User: The target is the LytTR-type DNA-binding domain of NatR, a transcriptional regulator from Bacillus subtilis.

Its sequence is: ILIKQKSEMHVLQKKDIIFAERTGRSTTIVTTAEEVQTYQTLNDIKGDLPEKDFLRSHRSFIINIHYIKHFSAYTKHSFTVSFEGTSKKAMITKQQLDYFQNYYF

The starting minibinder, 88 residues long, is: MSELEEYLEEVKRVANAPSTADEIANAALGGGALLYREAKKSKSEKARRLYREIFNIIRKLLDGNASDEEARELLREIISKLEEILRQ

Computed backbone of the complex, before any changes:
Amino acid sequence: ILIKQKSEMHVLQKKDIIFAERTGRSTTIVTTAEEVQTYQTLNDIKGDLPEKDFLRSHRSFIINIHYIKHFSAYTKHSFTVSFEGTSKKAMITKQQLDYFQNYYF
Amino acid sequence: MSELEEYLEEVKRVANAPSTADEIANAALGGGALLYREAKKSKSEKARRLYREIFNIIRKLLDGNASDEEARELLREIISKLEEILRQ
């Protein structure tokens, strides 16, 4: 997958991507080796990722289902997601957790 | 001791304590990702079905509609299915 960074392109292997997070006007892509920032939206990035491997878990997150380590309660309707390969966490809504069961499980 | 055995021990502890429905749901959720990983690597169709059934019960607990006793009964179902898996 090609990631646009300012004046250059960055090539990431899809299998190394753990999750992506939208923060303000930028997206951070967390991989097994590095973190890469881009102005591309989560919609742009999701379009380049295999649906069998990646879930739009939350309006601010895309997660790689193969790296999920643990789900933990956060609010009534949302849960934190921890991963193998990073100490950083993402979020999944209850609706998307139901989808996870039905589609990926 | 395996992760699956650790999960079983934790849910048994919660089932035998004076736990609320919320505490029960949170304990059950703690193994949700483990169930997915174990189901994915399992070659037994029976075991894969049991893992799915356990996750379905977790989702029911997370809906928040069960009384404390109803939630405890659901957790005991999870325990029974986990024990069946471990007997394989």
């Amino acid at each position: 997958i090609l990631i646009k960074q300012k004046s250059e392109m960055h090539v990431l292997q899809k299998k190394d991507i753990i999750f992506a997070e939208r923060t303000g006007r930028s997206t951070t892509i967390v991989t097994t080796a590095e973190e890469v920032q881009t102005y591309q939206t989560l919609n742009d990035i999701k379009g380049d990722l295999p649906e069998k491997d990646f879930l739009r878990s939350h309006r601010s997150f895309i997660i790689n289902i193969h790296y999920i380590k643990h789900f933990s309660a956060y609010t009534k309707h949302s849960f934190t997601v921890s991963f193998e390969g990073t100490s950083k966490k993402a979020m999944i809504t209850k609706q998307q957790l139901d989808y996870f069961q039905n589609y990926y499980f | 001791m395996s992760e699956l055995e650790e999960y079983l021990e934790e849910v048994k502890r919660v089932a035998n304590a004076p736990s609320t429905a919320d505490e029960i749901a949170n304990a059950a959720l703690g193994g949700g990702a483990l169930l997915y990983r174990e189901a994915k690597k399992s070659k037994s169709e029976k075991a894969r079905r049991l893992y799915r059934e356990i996750f379905n019960i977790i989702r029911k607990l997370l809906d928040g509609n069960a009384s404390d006793e109803e939630a405890r009964e659901l957790l005991r179902e999870i325990i029974s299915k986990l024990e069946e898996i471990l007997r394989q």

What is the site like?

Reply: All structures and binding outcomes here are computed rather than measured. The site spans target strands, helices and loops, with hydrophobic Phe71, Phe79, Leu97, Phe100 and Phe105 alongside polar Lys94, Asp98 and Gln101. The binder meets it with helices 2 and 3. Each candidate is made from the template, meaning the best design so far.

User: What happens with p.Ala33Gly, p.Tyr36Trp, p.Ala39Ser and p.Asn56Asp?

Reply: Predicted affinity falls sharply, so the template stays. In its helix 2, Ala33 rests against target His70 and Phe71, Tyr36 against Phe100, Tyr104 and Phe105, and Ala39 against Phe105. In helix 3, Asn56 hydrogen-bonds to target Gln101. The candidate cannot be placed reliably. Glycine may loosen the helix and tryptophan may crowd the site, but no edit is isolated.

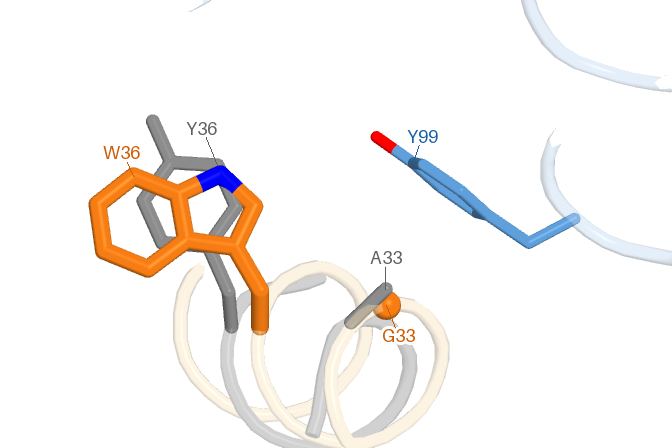
Edits p.Tyr36Trp and p.Ala33Gly are shown with target Tyr99, the old binder laid onto the new pose, with old side chains gray, new ones orange and target residues blue. Throughout, dashed lines are the polar contacts of just the one model drawn; the discussion ignores those that don't recur across predictions.

User: And p.Tyr36Phe with p.Tyr51Ile?

Reply: This pair is predicted to weaken binding greatly. Both binder tyrosines, on helices 2 and 3, touch target Phe105. One edit removes a hydroxyl and the other an aromatic ring, but the resulting pose is too uncertain to show which matters.

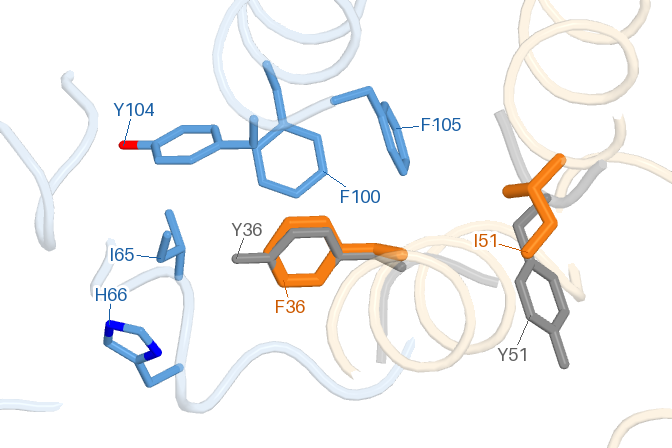
Edits p.Tyr36Phe and p.Tyr51Ile appear with target Phe100, Tyr104 and Phe105.

User: What about p.Arg49Glu and p.Asn56Lys?

Reply: Predicted affinity falls steeply. Both are on binder helix 3, where Arg49 has no lasting target contact and Asn56 bonds to target Gln101. Lysine might fail to replace that bond, though no dependable pose supports this.

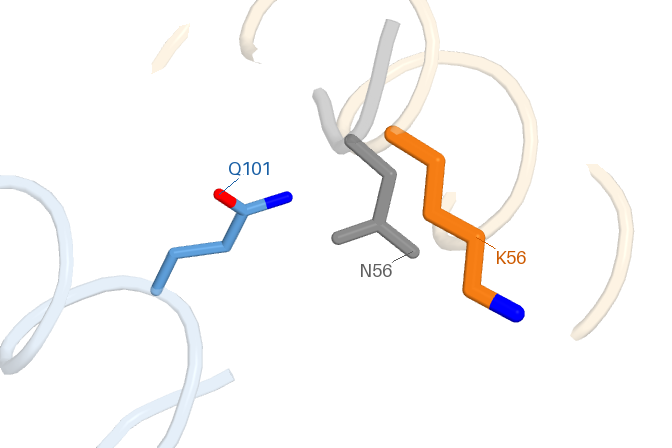
Edit p.Asn56Lys is shown with target Gln101.

User: How do p.Tyr36Val and p.Arg59Met fare?

Reply: Predicted affinity is about level, and the template stands. Binder Val36 still touches target Phe100 and Phe105 but misses Tyr104. On helix 3, Met59 gives up arginine's salt bridge to target Asp98 and contact with Gln101, lying against Leu97 and Asp98. Binder Tyr51 also leaves target Phe105, and Arg52 and Asn56 lose hydrogen bonds to target Gln101. New hydrophobic contact may offset these losses.

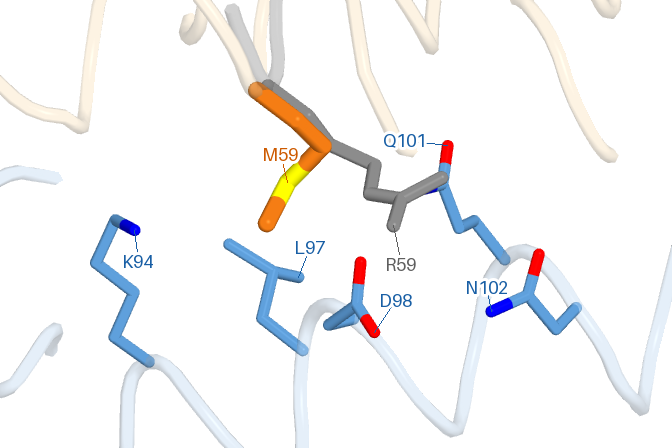
Edit p.Arg59Met appears with target Leu97, Asp98 and Gln101.

User: What do p.Gly30Ser, p.Tyr36Trp, p.Arg59Lys and p.Leu62Met do?

Reply: They are predicted to weaken binding severely. In the template, Gly30 on helix 2 makes a backbone hydrogen bond to target His70, and Leu62 on helix 3 meets target Phe79 and Lys94. The edits alter both spots, plus the binder's aromatic contact at 36 and salt-bridging residue at 59. No trustworthy pose emerges to separate their effects.

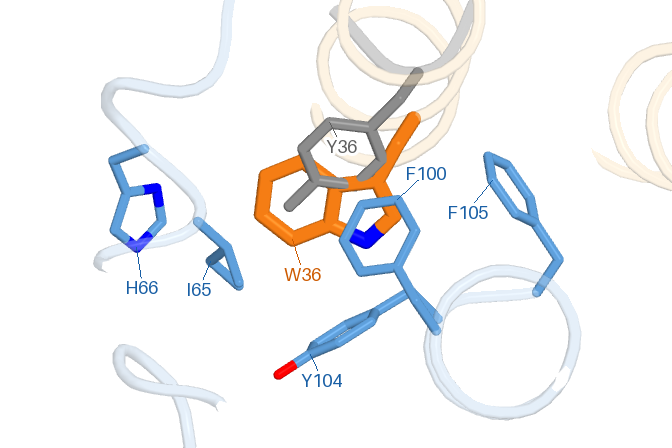
Edit p.Tyr36Trp is drawn with target Phe100, Tyr104 and Phe105.

User: And p.Gly30His with p.Phe55Gly?

Reply: Predicted affinity falls a long way. Binder Phe55, on helix 3, touches target Phe71, Leu97, Phe100, Gln101 and Phe105. Glycine removes that ring and tends to destabilize helices, while histidine adds bulk near target His70. Either could explain why the candidate finds no clear placement.

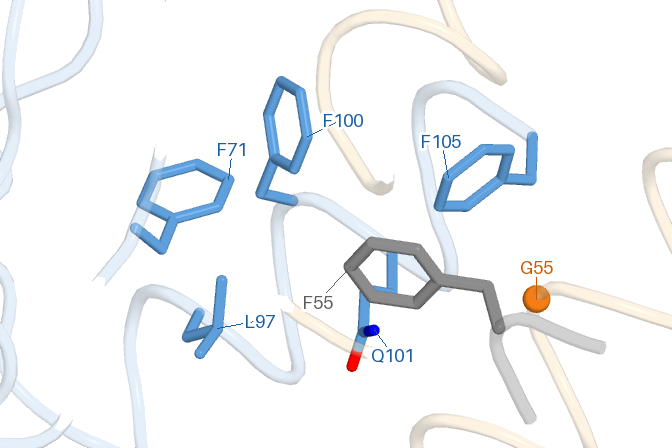
Edit p.Phe55Gly is shown with target Phe71, Leu97, Phe100, Gln101 and Phe105.

User: What comes of p.Asn26Glu and p.Ala33Met?

Reply: The result is a large fall in predicted affinity. On binder helix 2, Asn26 only grazes target Ala73, while Ala33 meets target His70 and Phe71. The edits add negative charge and bulk respectively, but the new pose is unreliable, so contacts do not reveal the cause.

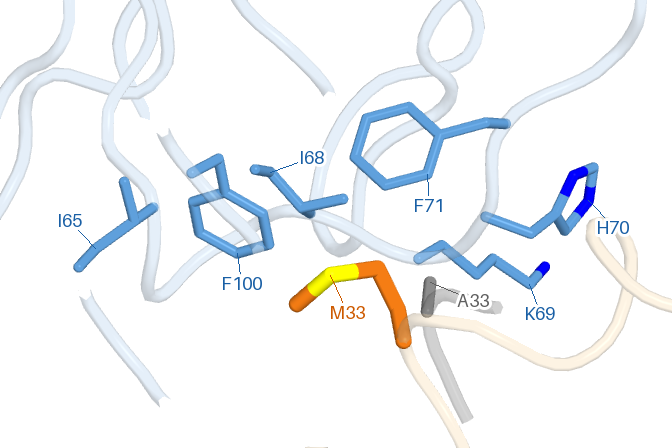
Edit p.Ala33Met appears with target Ile68, His70, Phe71 and Phe100.

User: What about p.Glu10Arg, p.Tyr36Val, p.Arg59Met and p.Arg76Asn?

Reply: This candidate is predicted to weaken binding, leaving the starting design as template. Binder Val36 and Met59 make the same contacts as in the earlier neutral pair. That points to the edits at 10 and 76, on helices 1 and 4, although neither position holds a target contact before or after. They may act indirectly: among other shifts, binder Arg37 loses its hydrogen bond to target Lys69, while binder Leu62 gains one to target Lys94.

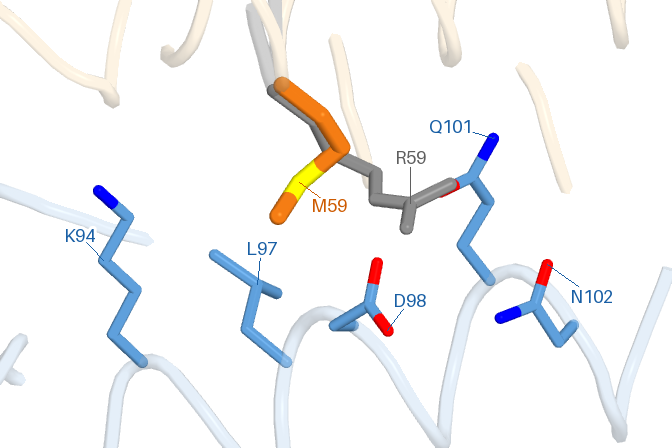
Edit p.Arg59Met is drawn with target Lys94, Leu97 and Asp98.

User: And p.Ala33Met with p.Arg59Met?

Reply: Predicted affinity rises, and this becomes the template. Binder Met33 leaves target His70, keeps Phe71 and reaches Ile68, Lys69 and Phe100. Binder Met59 lies along target Lys94, Leu97 and Asp98. These flexible, nonpolar chains seem to outweigh the lost salt bridge and lost hydrogen bonds to target Lys69 and Gln101, though neither earns sole credit. Met33 can evidently fit, which casts suspicion on its earlier partner, Glu26.

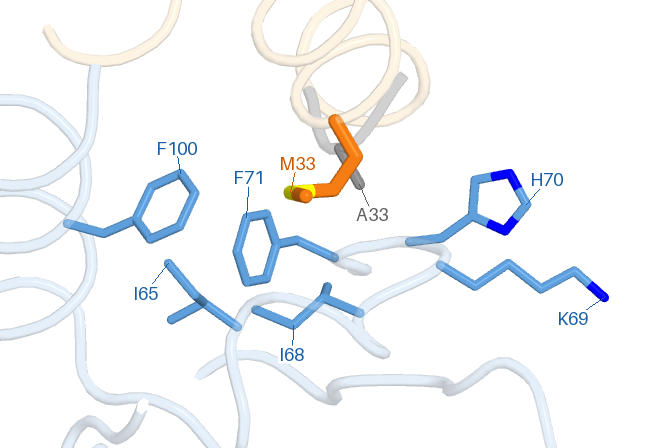
Edit p.Ala33Met is shown with target Ile68, Lys69, Phe71 and Phe100.

User: How about p.Asn26Glu, p.Tyr36Met, p.Arg76Asn and p.Leu82Ala?

Reply: Together they are predicted to weaken binding greatly, and none is kept. The binder loses the Tyr36 ring that meets the target's aromatic cluster, and again carries Glu26. Arg76 and Leu82, on helix 4, have no regular target partner, though trimming leucine could loosen the fold. Without a credible pose, these remain guesses.

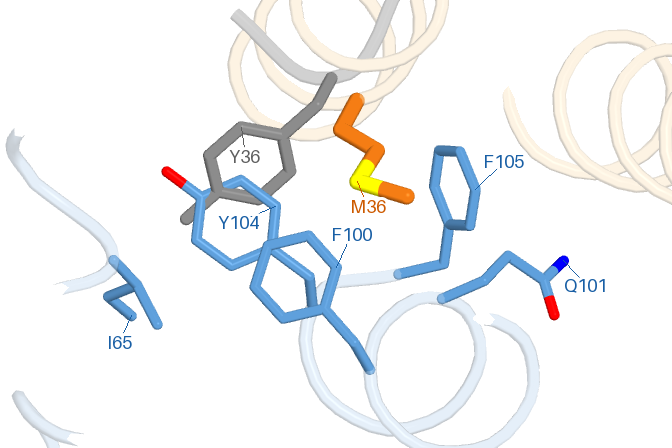
Edit p.Tyr36Met appears with target Phe100, Tyr104 and Phe105.

User: What follows from p.Glu6Lys, p.Asn26Ser, p.Ala39Tyr and p.Glu45Lys?

Reply: They are predicted to strengthen binding, and all four enter the template. Binder Tyr39 keeps alanine's contact with target Phe105 and adds a hydrogen bond to its backbone. Ser26 merely brushes target Ala73, as asparagine does, and positions 6 and 45, on helices 1 and 3, stay off the interface. The new bond is a plausible cause, but the charge reversals could contribute.

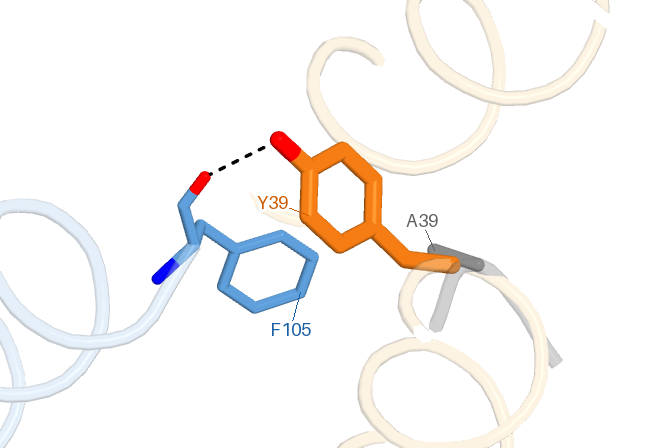
Edit p.Ala39Tyr is shown with target Phe105.

User: And p.Met33Phe with p.Arg52Lys?

Reply: Predicted affinity falls sharply, so neither is kept. Binder Phe33 retains target Ile68, Phe71 and Phe100 but loses Lys69, while Lys52, on helix 3, touches target Phe105 just as arginine does. Such small changes hardly explain the drop; a rigid ring may fit less comfortably than methionine.

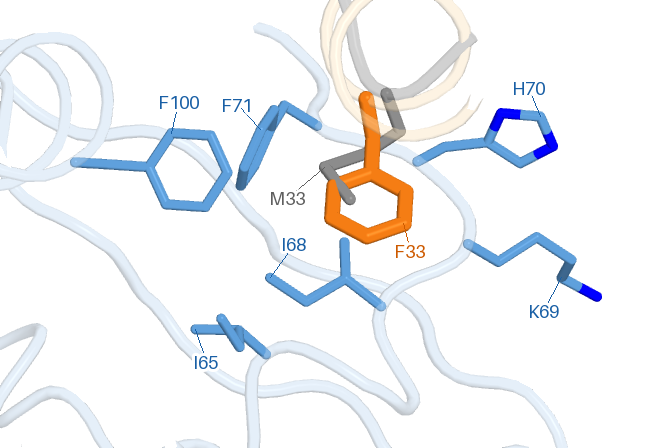
Edit p.Met33Phe is drawn with target Ile68, Lys69, Phe71 and Phe100.

User: What about p.Leu35Val and p.Arg52Tyr?

Reply: Predicted affinity is essentially unchanged, and the template stays. On binder helix 2, Val35 loses leucine's faint contact with target Phe105, while Tyr52 keeps target Phe105 and adds Gln101. Binder Tyr36 gains a hydrogen bond to the backbone of target Tyr104, yet the extra contacts bring no clear benefit.

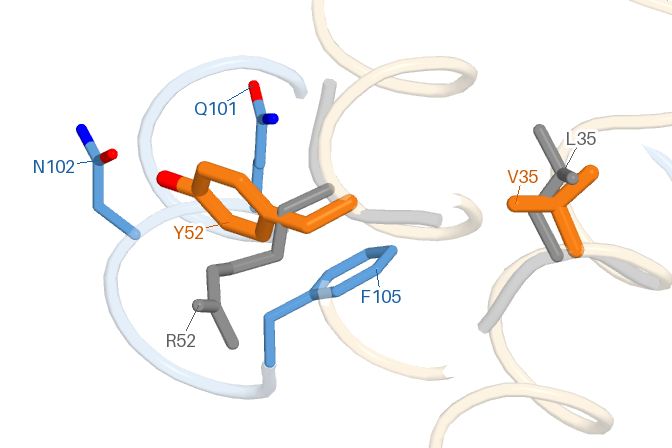
Edits p.Arg52Tyr and p.Leu35Val appear with target Gln101, Asn102 and Phe105.

User: How do p.Gly32Tyr and p.Glu38Arg fare?

Reply: Predicted affinity rises, making this the template. Both sit on binder helix 2, where neither original residue holds a target contact. Tyr32 now nestles against target Phe71, Leu97, Phe100 and Phe105 and hydrogen-bonds to Gln101, while Arg38 still has no target partner. Binder Tyr36, Arg37 and Lys40 gain bonds to the target backbone, although Tyr39 loses its own, and Arg52 and Phe55 shed contacts. Filling unused space with tyrosine probably helps, but the edits are not separated.

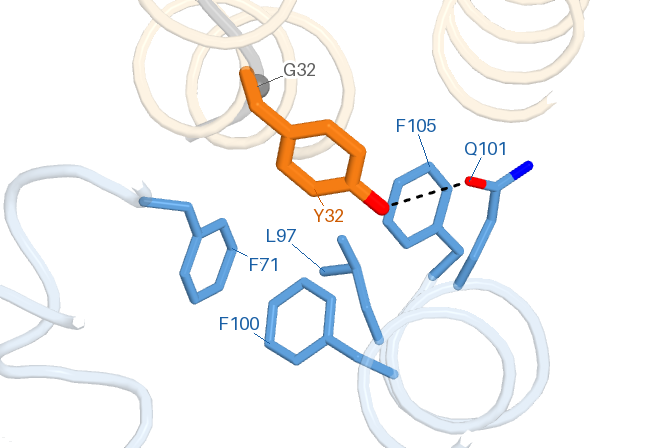
Edit p.Gly32Tyr is shown with target Phe71, Leu97, Phe100, Gln101 and Phe105.

User: Which design is best overall?

Reply: That candidate, whose predicted affinity is far above the start's. It carries p.Glu6Lys, p.Asn26Ser, p.Gly32Tyr, p.Ala33Met, p.Glu38Arg, p.Ala39Tyr, p.Glu45Lys and p.Arg59Met.

Its sequence is: MSELEKYLEEVKRVANAPSTADEIASAALGGYMLLYRRYKKSKSKKARRLYREIFNIIMKLLDGNASDEEARELLREIISKLEEILRQ

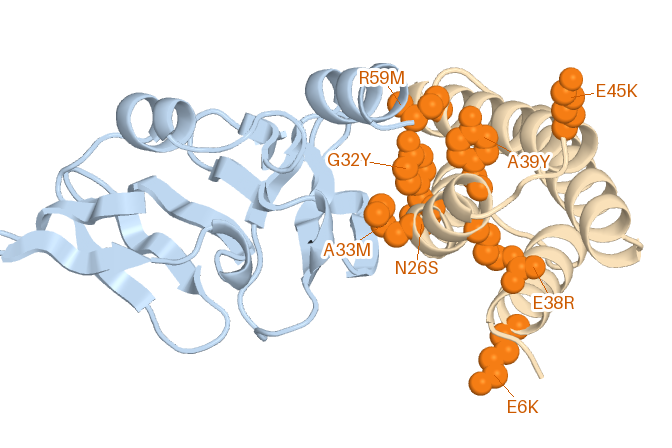
The whole final complex shows the target in pale blue and the binder in pale orange, with side chains that differ from the start as orange spheres.

User: What does this target want from a binder?

Reply: The predictions favor a helix 2 that covers the target's phenylalanines, with leucine at 29, flexible methionine at 33 and tyrosines at 32, 36 and 39, while Arg37 and Lys40 bond to the target backbone. On helix 3 they favor nonpolar Phe55, Met59 and Leu62, with Asn56 bonding to target Gln101 and Asp63 pairing with target Lys94.

They disfavor candidates with binder Glu26, Gly33 or Phe33, Trp36, Gly55, a larger residue at 30 or a charge at 56. Phenylalanine and methionine at 36 also accompany large falls, although valine is tolerated alongside Met59. All of these come with other edits, so they are cautions rather than rules.